# Swapping side chains on a minibinder for a Lautropia PepSY domain protein

The starting design is a 63-residue minibinder that rests two helices on its target, a PepSY domain-containing protein from Lautropia.

Target sequence: MNRNALHALVAAALLAGAGTSLAADIRDIAASKHVKVSIEQAIDTALKVHPGSIALDADLDGHKDDTMDYDVRVVTTSNHVFKVRIDPITGEVIRDKAQGPRITSAPSLQISLKQAIITAQQQHPGSKALNADFDGARGTPRYVIETLLPTGELRELTIDAQSGQVMEDHPDRADY

Starting binder: VVRVRVNDSILRIEDDNDDSIRFKLRKAIRRVRPPRIFRIGGRVFKNVDNDDLDDLVDAVLEA

Predicted starting complex, target first:
Amino acid sequence: MNRNALHALVAAALLAGAGTSLAADIRDIAASKHVKVSIEQAIDTALKVHPGSIALDADLDGHKDDTMDYDVRVVTTSNHVFKVRIDPITGEVIRDKAQGPRITSAPSLQISLKQAIITAQQQHPGSKALNADFDGARGTPRYVIETLLPTGELRELTIDAQSGQVMEDHPDRADY
Amino acid sequence: VVRVRVNDSILRIEDDNDDSIRFKLRKAIRRVRPPRIFRIGGRVFKNVDNDDLDDLVDAVLEA
């Protein structure tokens, strides 16, 4: 698997101070771990743990101990948020953590997190979403989806959470 | 407005809703380079990764 190694070689100067090192890490993690559970399946699992809930966000995260998990947050009809951690290889629930009540506009949205993921993957056929985040900004609530193409390119799509329209679609590159 | 110092940069969070605060912090975590230090309302978080996100959100809400 040298696709990410080639990016790492080109990004060696980038890793020494450039903005693509985190994005390269997520690509390497996803490819090398042979993630077997899709983010959609992880979302479905979390929704089954909390029947009637709505998915808020879902992310494939690497952790300090070199483990990798899906974290799916759902909000119940009683406005309580739960973070469900799911093994990306087995699909098993590792942990279900109550986060209590939170202010969220997700119950009023016309487009679900899964619908946004499907839209992003249709925009880039054959891609697999790794992260689906919700930005509840006043006036323009939106989903931000990072989807990995078969070529190894990572795209960032912004999808209007009420209309389902793709607002932005660009390479996933950023620096701090 | 809550000012979050990310290494030597300032991230301004003007939102009061949990979803937008979390989104902005997650994006900052994903893009930050070593030493990965976040300063929020007098609190200091070192070697930040996604495991720290919930605590960072709480720190912004408390600030």

Nothing here is measured: the structures are computed, and each change's effect is inferred from how the predicted interface is rated.

The binder's first helix lies across the target's strands. Its Phe23 sits against the target's Asp133, Phe134, Asp135 and Val144, while its Arg26, Lys27, Arg30 and Arg31 pair with acidic side chains. The acidic second helix meets the target's Lys64, Lys83 and Arg85.

Every swap is made in the binder. Each variant is built on, and compared with, the best design so far, called the reference.

## Aspartate in place of Asn17 and Asn47, glutamate in place of Asp58

Q: Do these swaps strengthen the binder's hold on the target?

A: No, predicted binding gets much weaker, and no reliable pose emerges. In the reference, both asparagines hydrogen-bond to the target, at Gly136 and Lys64, while Asp58 only grazes it. The added negative charge may be unwelcome, but no swap can be singled out.

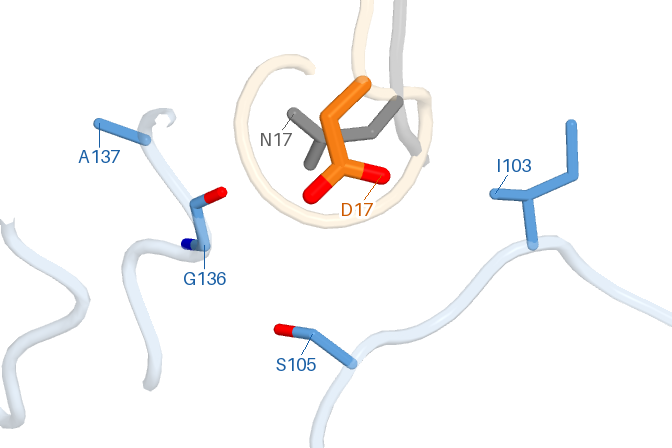
Aspartate in place of Asn17, overlaid on the earlier pose near the target's Gly136 and Ala137, with the old side chain gray, the new one orange and target residues blue. Each close-up shows one of several predicted models, with close polar atoms joined by dashes; a bond that most other predictions lack is treated as absent in the text.

## Tyrosine in place of Arg30

Q: Is this variant an improvement over the reference?

A: No, it is predicted to be a large step backward. Arg30 forms salt bridges with the target's Asp133 and Glu146, whereas the tyrosine variant cannot be placed with confidence. A neutral ring cannot pair with those acids, which probably explains the loss.

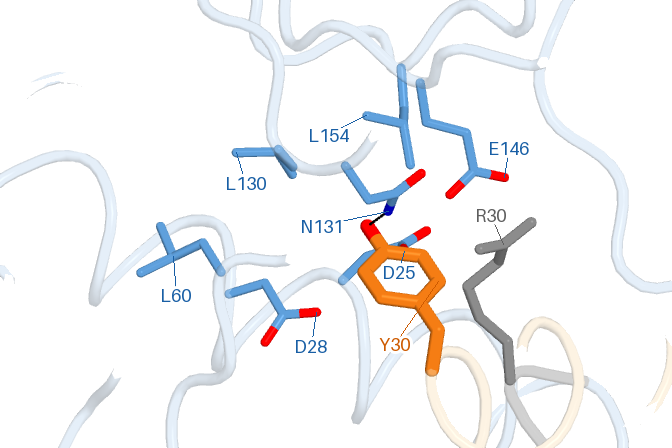
Tyrosine in place of Arg30, with the target's Asn131 and Glu146.

## Asparagine in place of Asp19 and Arg30, lysine in place of Asp58

Q: Does binding get worse or better here?

A: Much worse, most likely. The pose shifts, and Asn30 trades the arginine's salt bridges for hydrogen bonds around the target's Asp61. Asn19 loses the aspartate's bonds to the target's Thr104 and Ser105, and Lys58 finds no lasting partner. New salt bridges from the binder's Lys27 and Arg31 apparently cannot compensate.

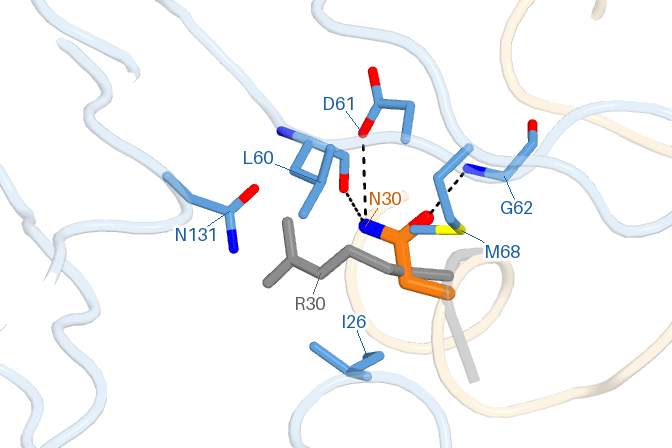
Asparagine in place of Arg30, with the old binder overlaid on the new pose, near the target's Leu60, Asp61 and Gly62.

## Valine in place of Ile29, glutamate in place of Asp54, phenylalanine in place of Asp58

Q: What happens to binding in this variant?

A: It likely drops sharply, with no dependable pose. Of the three original residues, only Asp54 makes firm contacts, with the target's Lys83 and Gln99. Glutamate's extra length might spoil that fit, or the other swaps might disturb the binder itself.

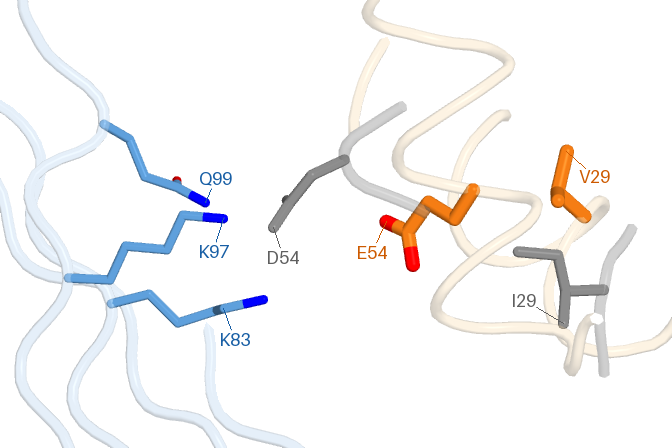
Glutamate in place of Asp54 and valine in place of Ile29, overlaid on the earlier pose, with the target's Lys83 and Gln99.

## Glutamate in place of Asp18

Q: How does this swap alter the interaction with the target?

A: The predicted interaction is enhanced, and this variant becomes the reference. Glu18 keeps the aspartate's salt bridge to the target's Arg102. Elsewhere, the binder's Arg26 gains a bridge to the target's Asp57, while its Ser20 loses hydrogen bonds to the target's backbone. The longer side chain may let the helix settle more favorably.

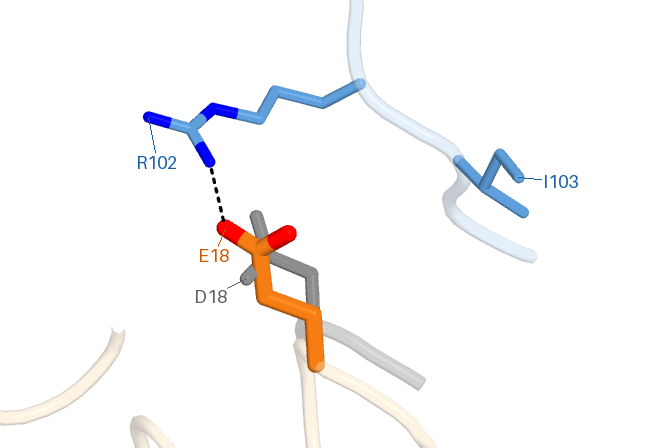
Glutamate in place of Asp18, beside the target's Arg102 and Ile103.

## Lysine in place of Arg26, aspartate in place of Arg31, tyrosine in place of Asn50

Q: Does this combination tighten the binder's grip?

A: No, modelled binding gets weaker. Lys26 keeps the salt bridges to the target's Asp57, Asp59 and Asp133. Asp31, however, replaces a loosely engaged arginine with negative charge near the target's Asp25, Asp172 and Asp175, and Tyr50 loses a hydrogen bond to the target's Asp61. Either could contribute.

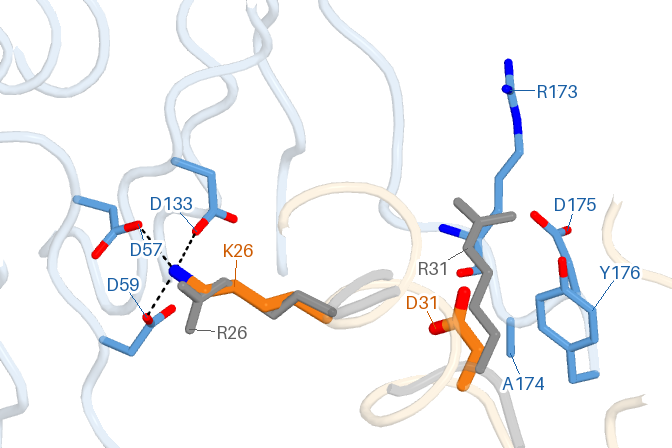
Aspartate in place of Arg31 and lysine in place of Arg26, with the target's Asp57, Asp59, Asp133 and Asp175.

## Asparagine in place of Asp15, tryptophan in place of Phe23, valine in place of Arg26

Q: Does this variant improve on the reference?

A: No, the prediction is a long step backward, without a trustworthy pose. Valine cannot reproduce Arg26's three salt bridges, and tryptophan may be too bulky for Phe23's site by the target's Val144. Asp15 has little contact to lose.

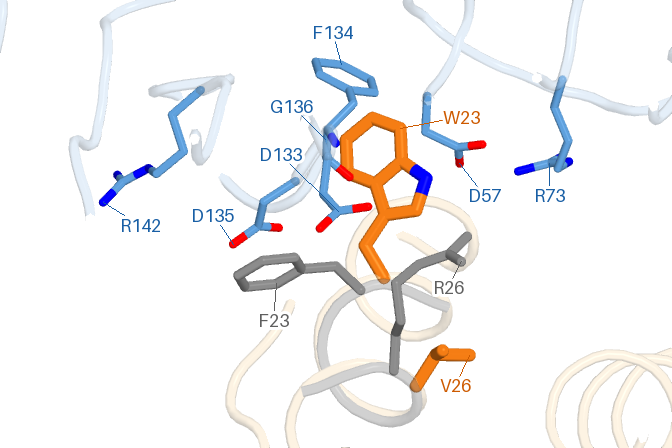
Tryptophan in place of Phe23 and valine in place of Arg26, overlaid on the earlier pose, with the target's Asp57, Asp133 and Asp135.

## Valine in place of Asp19, isoleucine in place of Arg30, lysine in place of Arg33

Q: Is binding better or worse with these swaps?

A: Far worse, most likely, and the pose is uncertain. Hydrocarbon side chains cannot supply Asp19's hydrogen bond to the target's Thr104, or Arg30's bridges to the target's Asp59 and Asp133. Arg33 has no stable contact, so it seems a less likely cause.

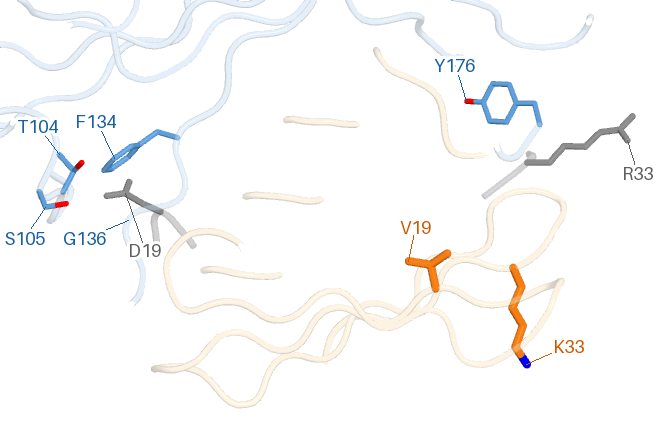
Lysine in place of Arg33 and valine in place of Asp19, overlaid on the earlier pose, with the target's Thr104, Phe134 and Tyr176.

## Glycine in place of Phe23, aspartate in place of Arg30, tyrosine in place of Arg36

Q: What becomes of binding here?

A: It likely falls steeply, leaving no credible pose. Glycine removes Phe23's packing and tends to loosen helices, while Asp30 would face the acids that arginine pairs with. Either could be enough. Arg36 has no regular partner on the target.

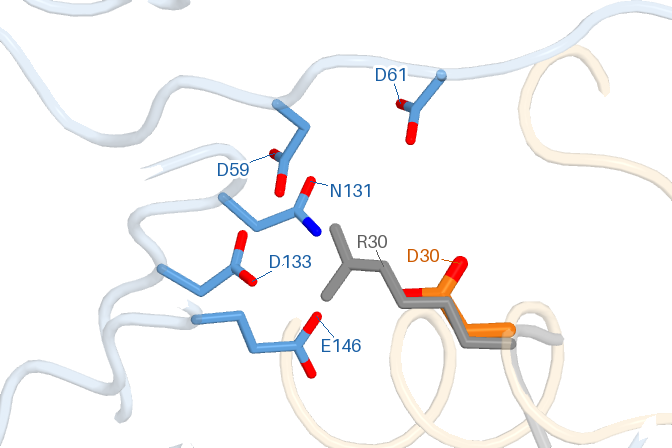
Aspartate in place of Arg30, overlaid on the earlier pose, among the target's Asp59, Asp133 and Glu146.

## Tryptophan in place of Phe23, isoleucine in place of Val32, lysine in place of Arg36

Q: How do these swaps affect the interaction?

A: It is greatly diminished in the prediction, which finds no convincing pose. The swaps at 32 and 36 are conservative and involve residues with little or no target contact. Suspicion therefore falls on the larger ring at 23, although it is never tested alone.

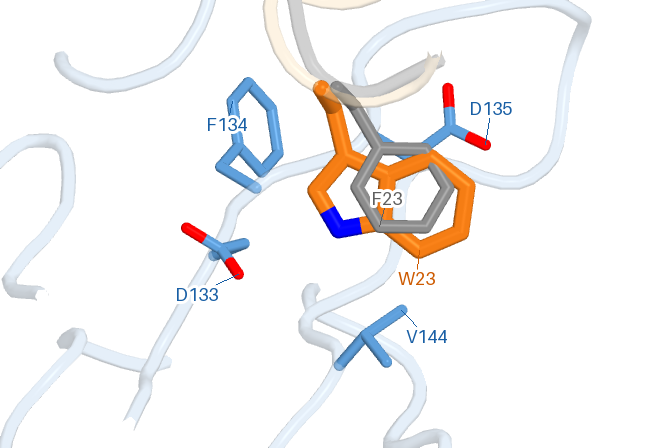
Tryptophan in place of Phe23, overlaid on the earlier pose, against the target's Asp133, Asp135 and Val144.

## Aspartate in place of Asn17

Q: Does this swap alone strengthen the binder's hold?

A: No, computed binding gets weaker. Both side chains merely brush the target's Gly136 and Ala137. The binder's Asp19 loses a hydrogen bond to the target's Ser105, but its Ser20 gains one to the target's Ala137, so the contacts offer no clear explanation.

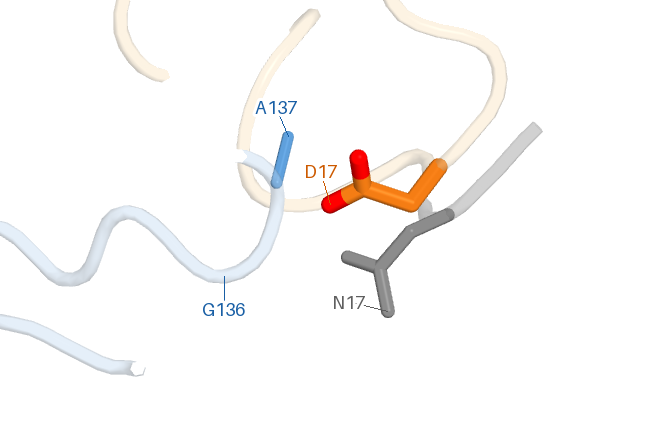
Aspartate in place of Asn17, beside the target's Gly136 and Ala137.

## Aspartate in place of Asn17, arginine in place of Lys24, histidine in place of Arg31

Q: Is this variant an improvement over the reference?

A: Yes, a predicted improvement, and all three swaps carry forward. Where Arg31 makes only glancing contact, His31 hydrogen-bonds to the target's Asp172 and rests against its Arg173 and Ala174. Arg24 just reaches the target's Asp175, and Asp17 now bonds to the backbone of the target's Gly136. Since Asp17 alone fares worse, the gain presumably depends on one or both of its companions.

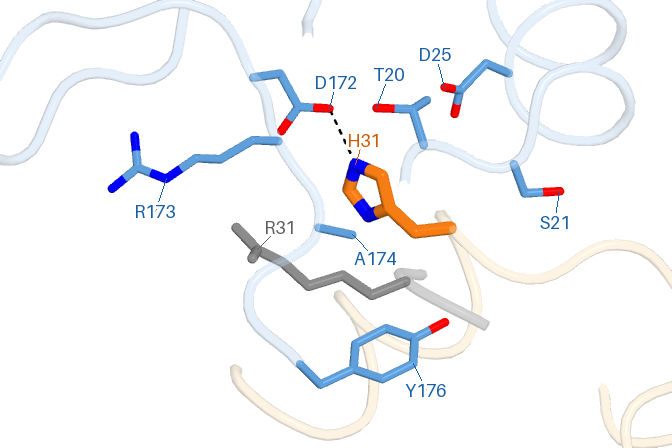
Histidine in place of Arg31, with the target's Asp172, Arg173 and Ala174.

## Leucine in place of Asp17, tyrosine in place of Asn50, threonine in place of Asp51

Q: Does binding get worse or better with this set?

A: Much worse, most likely, with no secure pose. Leucine's side chain cannot hydrogen-bond to the target's Gly136, threonine cannot keep Asp51's salt bridge to the target's Arg85, and tyrosine adds bulk beside the target's Asp61. Their separate effects are unknown.

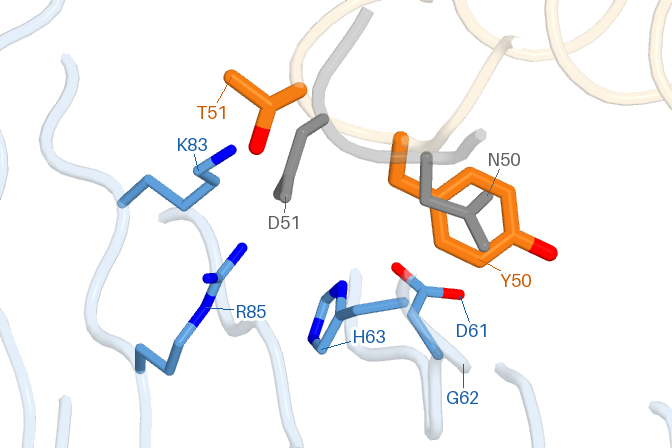
Threonine in place of Asp51 and tyrosine in place of Asn50, overlaid on the earlier pose, with the target's Asp61, His63 and Arg85.

## Asparagine in place of Asp15, alanine in place of Val32, proline in place of Arg33

Q: What happens to binding with these swaps?

A: It likely stays put, and the reference is kept. Positions 15 and 33 lose contact with the target's Ala137 and Ala23, and position 32 loosens against its Tyr176. These loop contacts may matter little, or gains such as the binder's Val6 meeting that tyrosine may offset them.

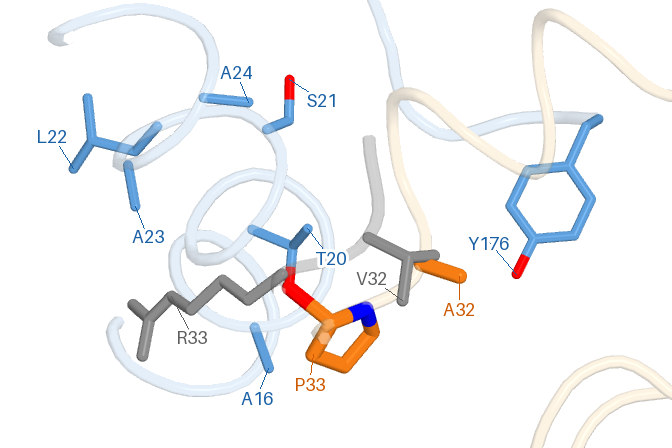
Proline in place of Arg33 and alanine in place of Val32, with the target's Ala23 and Tyr176.

## Leucine in place of Phe23, lysine in place of Arg26, threonine in place of Val32

Q: How does this trio alter the interaction?

A: The modelled interaction is enhanced, giving a new reference. Leu23 packs against the same target residues as phenylalanine. Lys26 keeps all three salt bridges without the arginine's close approach to the target's like-charged Arg73, which now pairs with the binder's Asp19. Thr32 adds a hydroxyl and hydrogen-bonds to the target's Tyr176. Any of the three may contribute.

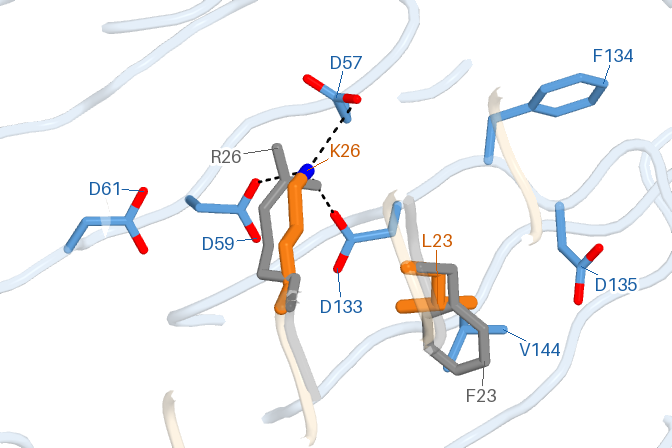
Lysine in place of Arg26 and leucine in place of Phe23, with the target's Asp57, Asp59, Asp133 and Val144.

## Glutamate in place of Asp15, glutamine in place of Arg30, methionine in place of His31

Q: Do these swaps firm up the binder's hold?

A: No, predicted binding gets far weaker, and no pose is well supported. Glutamine lacks the charge with which Arg30 bridges the target's Asp59, Asp133 and Glu146. Methionine is also a poor substitute for His31's hydrogen bond. Both losses probably outweigh the mild change at 15.

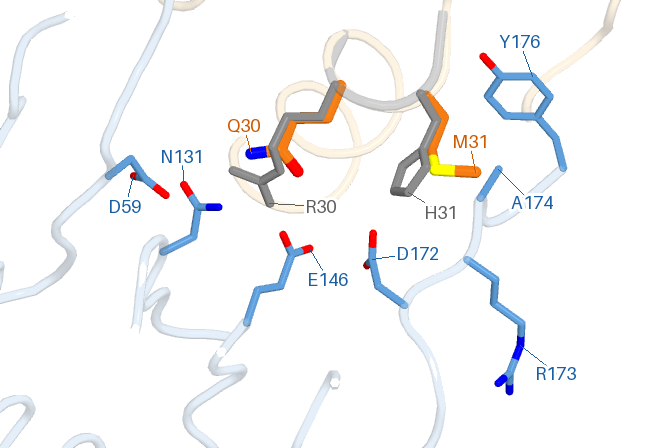
Glutamine in place of Arg30 and methionine in place of His31, overlaid on the earlier pose, with the target's Asp59, Glu146 and Asp172.

## Asparagine in place of Asp15, glutamate in place of Lys26, methionine in place of Asn50

Q: Is this variant an advance on the reference?

A: No, it is a large predicted setback, in a different pose. Glu26 loses the lysine's bridges, sits near the target's like-charged Asp59, and pairs with its Arg73 and Lys83 instead. Met50 scarcely meets the target's Asp61, and Asn15 loses contact. The charge reversal plausibly drives the move.

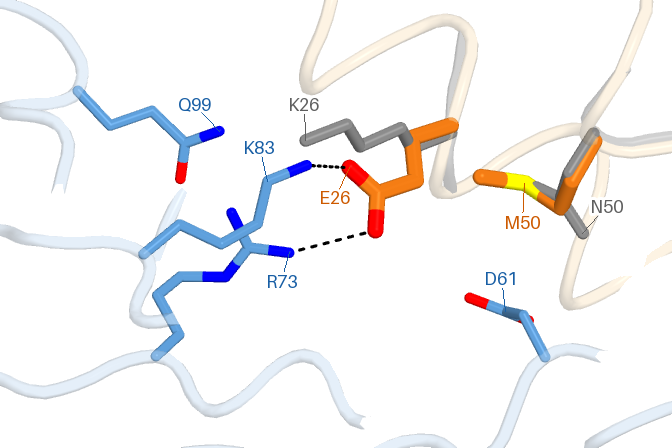
Glutamate in place of Lys26 and methionine in place of Asn50, with the old binder overlaid on the new pose, near the target's Asp61, Arg73 and Lys83.

## Glutamine in place of Arg30, leucine in place of Thr32, glutamate in place of Asn47

Q: Is binding better or worse in this variant?

A: Far worse, most likely. The pose slips, and Gln30 only skims the target's Asp59 and Asn131, with the arginine's salt bridges gone. Leu32 loses the hydrogen bond to the target's Tyr176, and Glu47 makes no lasting contact. The missing charge at 30 is again a strong suspect.

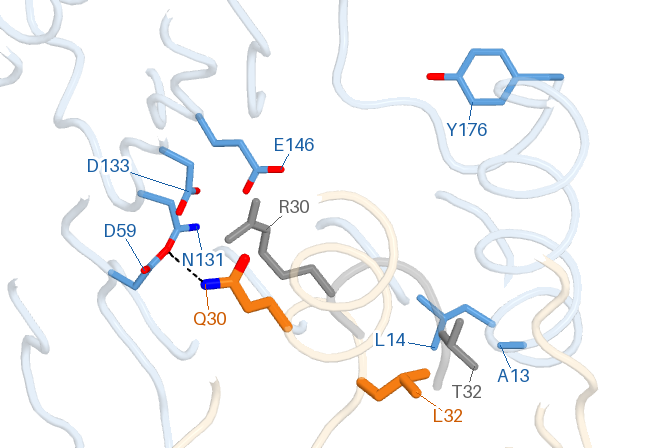
Glutamine in place of Arg30 and leucine in place of Thr32, with the target's Asp59, Asn131 and Tyr176.

## Glutamine in place of Glu18, isoleucine in place of Ala28, leucine in place of His31

Q: What do these swaps do to binding?

A: It likely goes down sharply. Gln18 still lies against the target's Ile103, but Ile28 loses the alanine's faint contact with the target's Tyr176. Leu31 touches only the target's Ala174 and gives up the hydrogen bond to its Asp172. That polar loss may matter, though it is not isolated.

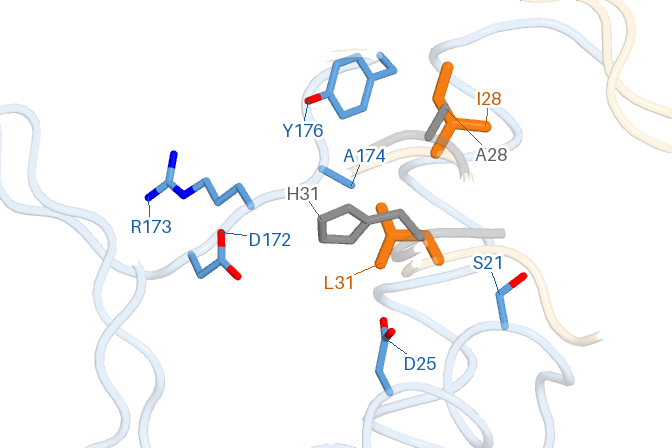
Leucine in place of His31 and isoleucine in place of Ala28, with the target's Asp172, Ala174 and Tyr176.

## The best design and what the target favors

The last reference is the best design overall, with a confidently modelled interface and far better predicted binding than the start. The swaps it carries give it Asp17, Glu18, Leu23, Arg24, Lys26, His31 and Thr32.

Final binder: VVRVRVNDSILRIEDDDEDSIRLRLKKAIRHTRPPRIFRIGGRVFKNVDNDDLDDLVDAVLEA

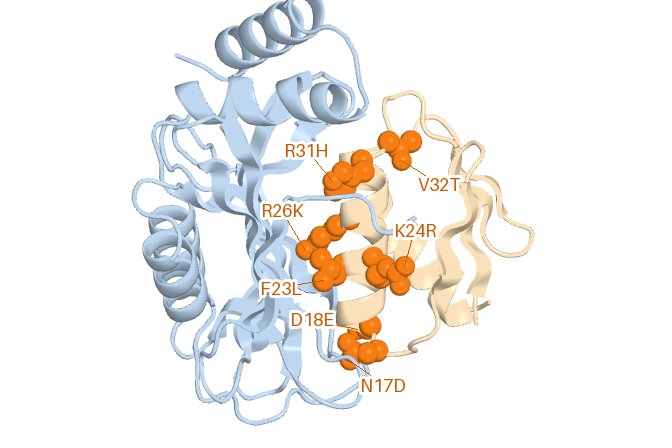
The final complex, with the target pale blue, the binder pale orange and side chains that differ from the start as orange spheres.

Above all, the predictions favor positive charge on the first helix, facing the target's acidic strands. The binder's Arg30 bridges the target's Asp59, Asp133 and Glu146, and every variant replacing it fares far worse. Position 26 suits lysine or arginine, reaching the target's Asp57, Asp59 and Asp133, while the binder's Arg24 and Lys27 pair with the target's Asp175.

Around this core, the favored binder has leucine or phenylalanine at 23, glutamate at 18 and aspartate at 19. Histidine at 31 and threonine at 32 hydrogen-bond to the target's tail, and the binder's Asp51, Asp52 and Asp54 meet the target's Arg85, Lys64 and Lys83.

The predictions argue against neutral or acidic residues at 26 and 30. Tryptophan or glycine at 23 and acidic or hydrophobic residues at 31 also look best avoided, although apart from tyrosine at 30, all these warnings come from variants with several swaps.